The target is a YhbY family RNA-binding protein from Methylomicrobium lacus, possibly just one domain of it. The site is a mostly helical surface bordered by loops, and the binder is a nanobody, numbered sequentially rather than by an antibody scheme.

Target sequence: MNSTDKKQLRAEAHSQKPVIMIGQAGLTPAVLAEIEIALDCHELLKVRIRAEREDRQRISQEIIASTGAELIQMIGQIAVLYRSNPEKRIKKEAPIKKSKPKPKPKPKPKPKKDFTNRW

Starting binder: DVQLVESGGGLVQAGGSLRVSCAASGRTSSIRIMGWFRQAPGKEREFVAAINVIAGLTYYADSVKGRFTISRDSAKNTVYLQMNSLKPEDTAVYYCAAALRGGGRRRLRPEYYDYWGQGTQVTVSS

Structure prediction before any mutation:
């Protein structure tokens, strides 16, 4: 995501309230499921991470790795996350005979880092 | 690298049940999504079901909802697809796929999966 897109997303997020809180239990499977559902619904999401600075950084990196969301901004305990959901855009647009999009975006290699060793 | 091995395919009567399995090996801790796709002869590969192996969320194509159930055994790095009330139109090669990134609706598109199994044939006779 380029810097212009990030700037626009920060402006949109400014008026939003955090919708998910991560407390003393940390990033549990249940919390991760809430984040996944919220990203699909809203694309742009504020998460409050109630932890010390080192733990906040670790937790935010695990959220990014697990969800594929991009971290738009970190302000104090608030992580602003973005993940596009193309189905929200497609529902608005009737197809104009575009039968076959062929995406080959240039994704950045990101999921290099892996703090979880499960499933 | 990740390897995926499907098993459990076969011939079953319409109305019957079958469970296919996909065992992952190699760098399995990097896997975030496991999915099932299927392809009938002359058709495009289509999404069947997926599971976020960390969060436990499951997703299904409309054509299989209520009949198929995806589940996981995290200790074995294996996902299962329980297929009930099978119909002849479910006949296809079923492919297991794994993605190293999470990503909501990306799980529906085959191009977002990084690794694929070789497929297992499921044939439903009338």

All structures and outcomes here came from computation, and no affinity was measured. Each design was built on the best so far, called the baseline, and compared with it. Edits always refer to the binder.

The first design, S29D with M34L and R106L, far underperformed the baseline in predicted binding. In CDR1, Ser29 had rested against target Asn117 and Met34 against target Trp119, while Arg106 in CDR3 had no stable partner. No reliable pose emerged, so the responsible edit could not be identified.

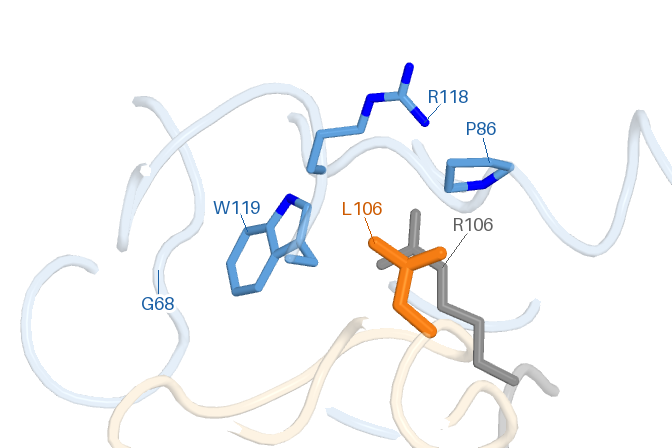
R106L near target Gly68, Pro86, Arg118 and Trp119, with the old side chain gray, the new one orange and target residues blue. Dashes in these pictures mark polar contacts in a single prediction; the description keeps to bonds found in a majority of the models.

I54L made little apparent difference to predicted affinity. The pose shifted, but this CDR2 position lay against target Leu32 with either side chain, as seems reasonable for similarly sized hydrophobic residues.

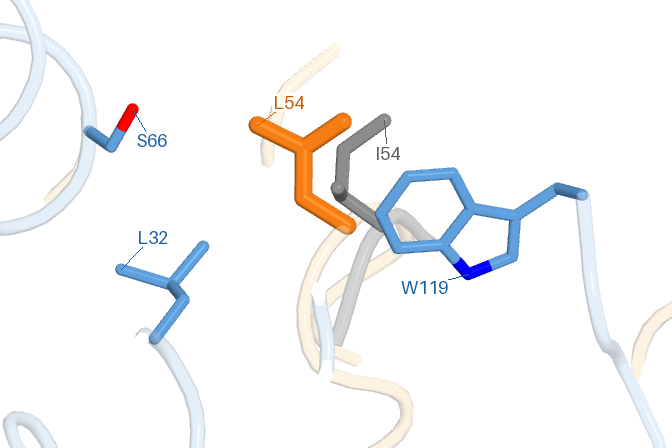
I54L with target Leu32, Ser66 and Trp119, the old binder overlaid on the new pose.

Introducing S29Y and R105P sharply lowered predicted binding. Ser29 had contacted target Asn117, and Arg105 in CDR3 had met target Asn85. Tyrosine adds bulk and proline constrains the backbone, but without a credible pose neither could be blamed.

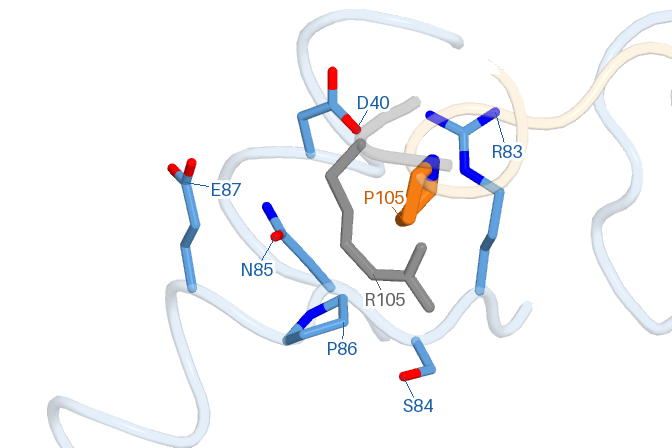
R105P beside target Asp40 and the Arg83 to Glu87 stretch.

With I54L and R101T together, modelled binding improved. Leu54 kept the contact with target Leu32, and Thr101, replacing an unpartnered CDR3 arginine, grazed target Ala65, Ser66 and Gly68. In the shifted pose, the binder's Gly104 backbone hydrogen-bonded to target Glu36, while binder Arg106 reached target Arg83 and the Ser84 backbone. Since I54L alone had been neutral, the smaller residue at 101 probably helped the loop settle. Both edits entered the baseline.

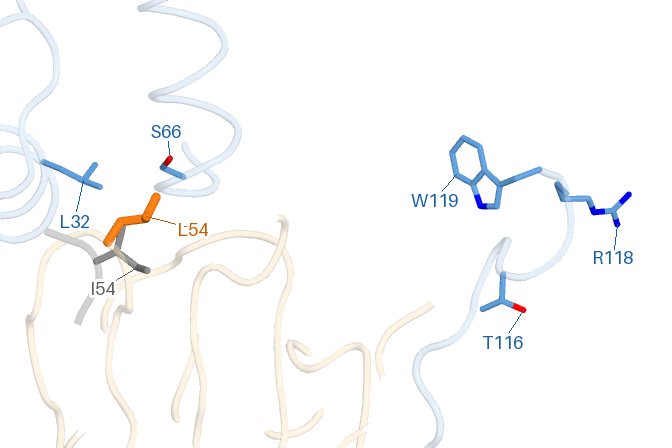
I54L with target Leu32, Ser66 and Trp119.

Under E111V, Y112E and Y113H, computed binding stayed about level. None of these CDR3 positions held a lasting target contact before or after, which may explain their tolerance even though the pose moved. The edits were not kept.

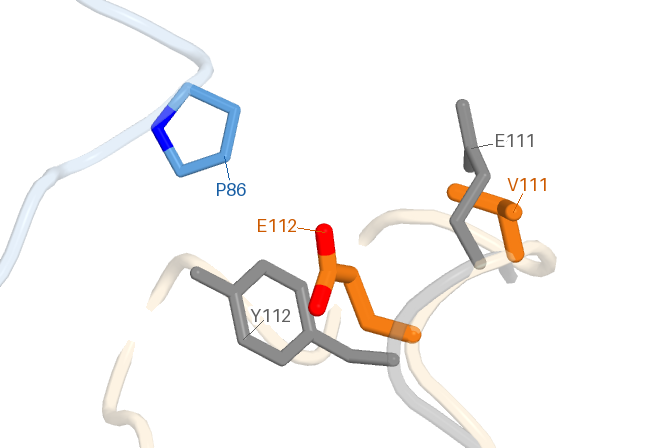
Y112E and E111V with target Pro86, the old binder overlaid on the new pose.

One would expect the G103D and G104V design to bind far more weakly than the baseline. These CDR3 glycines had hydrogen-bonded through their backbones, Gly103 to the target's Thr67 backbone and Gly104 to target Glu36. No dependable pose remained. Side chains may have crowded the loop or restricted its shape.

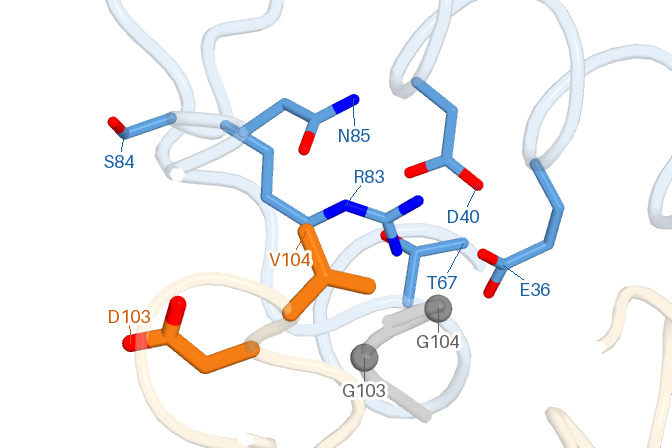
G103D and G104V among target Glu36, Asp40, Thr67 and Arg83.

R105H outperformed the baseline in predicted binding. Arg105 had by now lain against target Asp40 and formed a salt bridge with target Glu87, whereas histidine sat against target Pro86. As the pose shifted, binder Arg32 gained a salt bridge to target Glu62, and binder Gly102 traded its backbone hydrogen bond with target Ser66 for bonds with Ala65 and Gly68. The binder's Gly104 bond to Glu36 and Arg106 packing on Arg83 were lost. A compact ring may have allowed a better overall fit, worth more than the original salt bridge. His105 was carried forward.

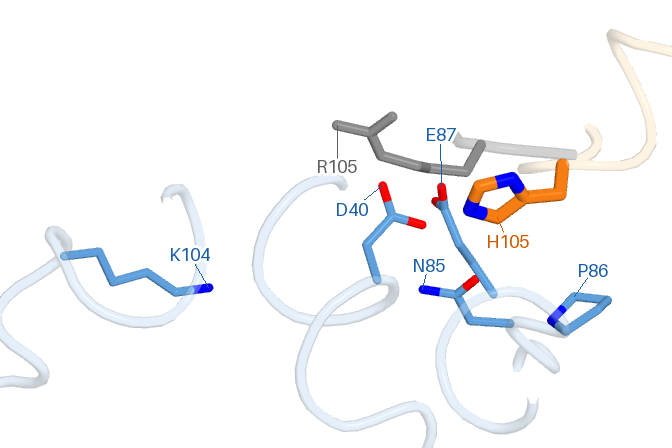
R105H with target Asp40, Asn85, Pro86 and Glu87.

G102L with G103D brought a large predicted loss of affinity. Gly102 had supplied the backbone bonds to target Ala65 and Gly68, and Gly103 had brushed target Thr67, Gly68 and Arg83. The model found no convincing pose, again suggesting little room here, although G103D appeared in both glycine designs and might explain both results.

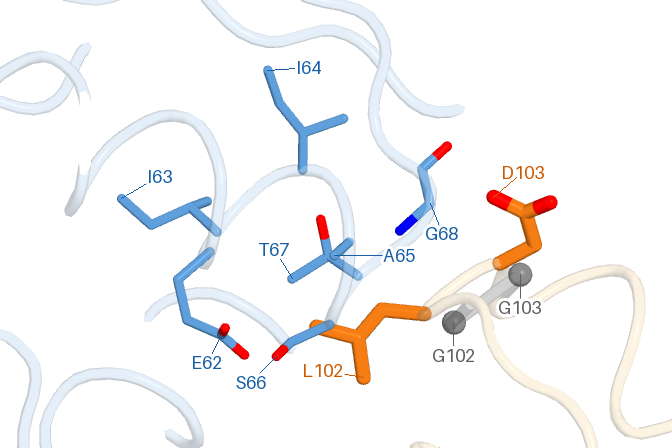
G102L and G103D along target Glu62 to Gly68, the variant overlaid on the earlier pose.

Introducing I33D and N52K raised predicted binding. In CDR2, Asn52 had only skimmed target Glu36 and Ser66. The longer, positive lysine packed against Glu36, formed a salt bridge with it and hydrogen-bonded to the Ser66 backbone. Asp33 in CDR1 lightly touched Ser66, where isoleucine had made no stable contact, and the shifted pose brought binder Arg32 against target Ala65. Lysine offered the clearer chemical explanation, but neither edit was tested alone. Both joined the baseline.

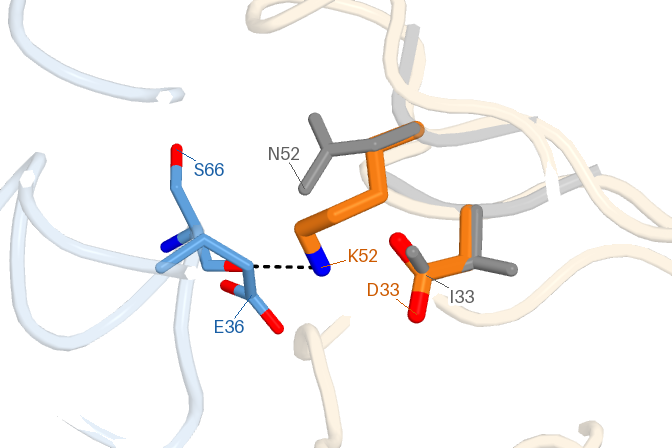
N52K and I33D with target Glu36 and Ser66, the old binder overlaid on the new pose.

With R32N and L57F, modelled binding was severely impaired. Arg32 in CDR1 had paired with target Glu62 and covered Ala65 and Ser66, while Leu57 in CDR2 had leaned on target Ala33 and Glu36. No trustworthy pose resulted. Asparagine may have been too short, phenylalanine too bulky, or both.

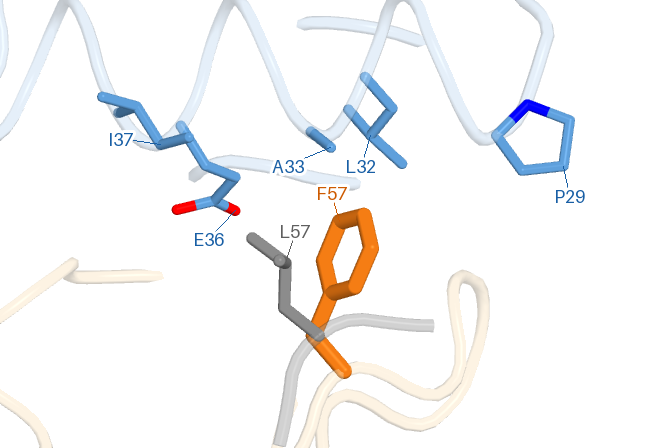
L57F beside target Leu32, Ala33, Glu36 and Ile37.

Given T101E and G102N, computed binding fell steeply. Thr101 had lightly met target Ile64, Ala65 and Gly68, next to the backbone bonds from Gly102. The design could not be placed with confidence, consistent with a close approach that leaves little space for larger residues.

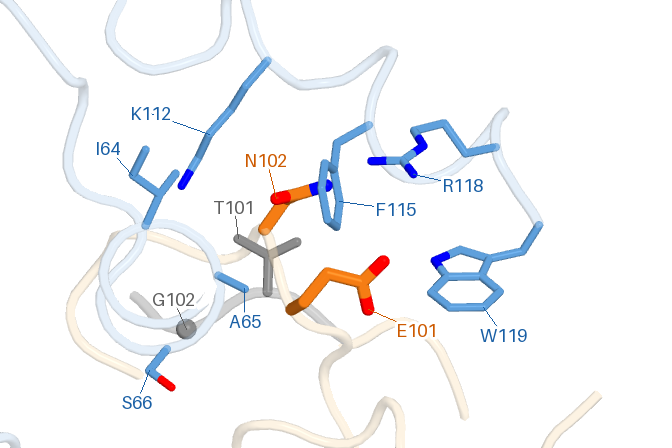
G102N and T101E near target Ile64, Ala65 and Ser66, the variant overlaid on the earlier pose.

The R32K, L54Y and R107W design was expected to bind much more weakly. Arg32 had formed a salt bridge with target Glu62, Leu54 had contacted target Leu32 and Glu62, and Arg107 in CDR3 had paired with target Glu36. Lysine preserved the charge, but the aromatics added bulk and tryptophan removed a charge. Without a reliable pose, these effects could not be separated.

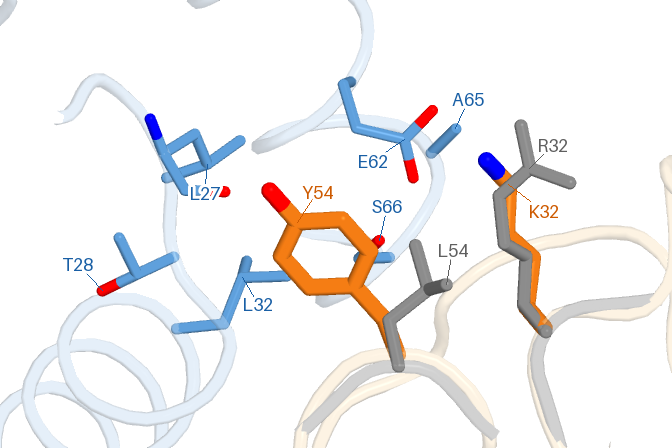
L54Y and R32K with target Leu32, Glu62, Ala65 and Ser66, the variant overlaid on the earlier pose.

G104Q fell far short of the baseline in predicted binding. Glycine had just grazed target Glu36, Thr67 and Arg83, whereas glutamine packed against Arg83. The pose shifted and binder Leu57 reached target Ile37, but binder Gly102 lost its backbone bond to target Gly68. The new side chain seemingly displaced the loop, costing more than the added packing returned.

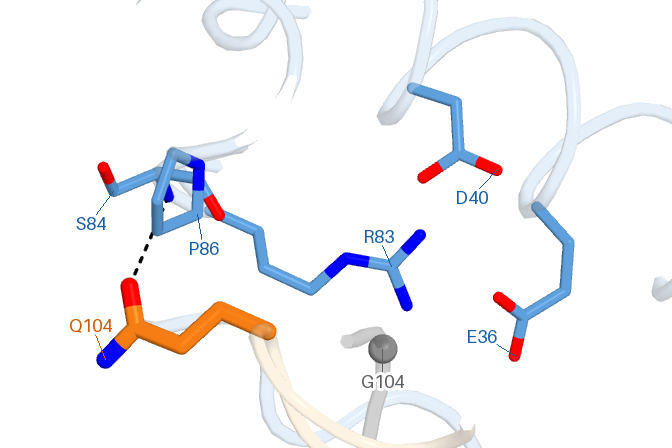
G104Q among target Glu36, Asp40 and Arg83.

R32Y had little effect on predicted affinity. Tyrosine gave up the salt bridge to target Glu62 but still covered Ala65 and Ser66, and in the shifted pose binder His105 lost a hydrogen bond to the target's Ser84 backbone. Packing may therefore have mattered more than charge at position 32. The baseline stood.

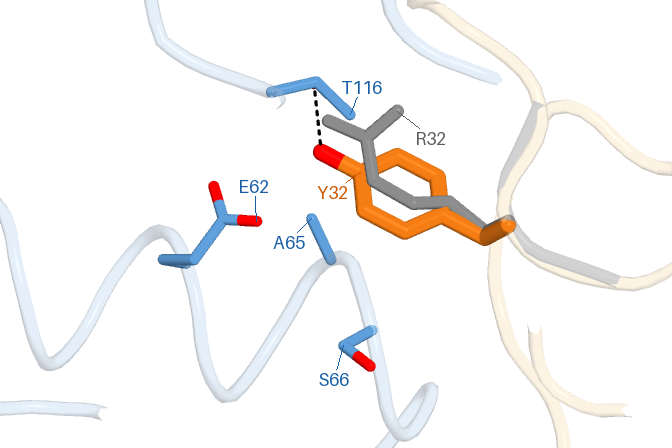
R32Y with target Glu62, Ala65 and Ser66, the old binder overlaid on the new pose.

Introducing R32Y, R106E and Y112F strengthened predicted binding. Tyr32 again covered target Ala65 and Ser66, now also hydrogen-bonding to Glu62. Arg106 had brushed target Gly68, but Glu106 had no steady partner, nor did either residue at 112. With the pose shift, binder His105 gained contact with target Glu87 and lost its Ser84 bond. Because R32Y alone had been neutral, one or both CDR3 edits probably contributed indirectly, though the contacts did not show how. All three were kept.

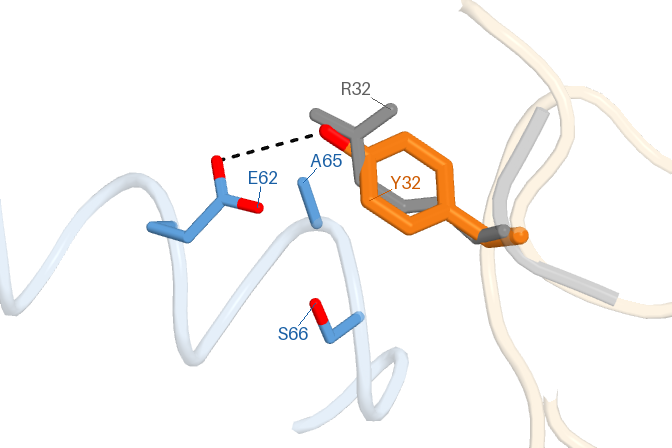
R32Y beside target Glu62, Ala65 and Ser66.

That design was the overall best, with a confidently modelled interface and far better predicted binding than the start. It carried R32Y, I33D, N52K, I54L, R101T, R105H, R106E and Y112F.

Final binder: DVQLVESGGGLVQAGGSLRVSCAASGRTSSIYDMGWFRQAPGKEREFVAAIKVLAGLTYYADSVKGRFTISRDSAKNTVYLQMNSLKPEDTAVYYCAAALTGGGHERLRPEFYDYWGQGTQVTVSS

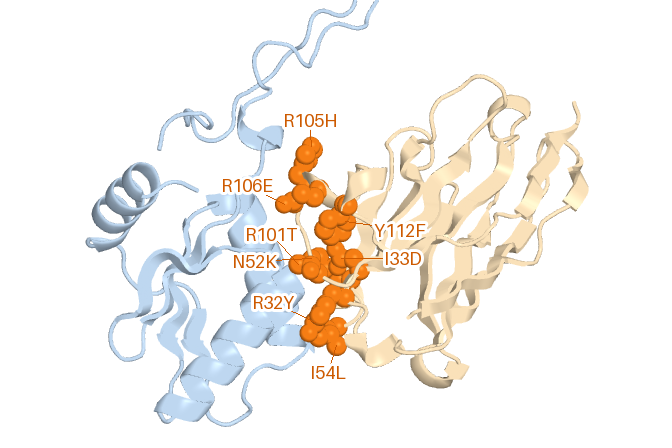
The final complex, with the target pale blue, the binder pale orange and side chains that differ from the start as orange spheres.

For this target, the predictions favored aliphatic CDR2 residues, Leu54, Ala55 and Leu57, over the helix bearing target Leu32, Ala33 and Ile37, with binder Lys52 reaching target Glu36 and the Ser66 backbone. Binder position 32 suited a large side chain, tyrosine or arginine, able to cover target Ala65 and Ser66 and reach Glu62. In CDR3, they favored a small residue at 101, glycines at 102 to 104 with Gly102 bonded to the target backbone at Ala65 and Gly68, and histidine at 105 against target Pro86 and Glu87.

The clearest thing to avoid was added bulk in that glycine run, shown in isolation only at 104. Aromatics at 54, 57 or 107 and proline at 105 were also suspect, though seen only alongside other edits. Binder Lys52 and Arg107 both ended up near target Arg83, so further positive charge there would call for caution.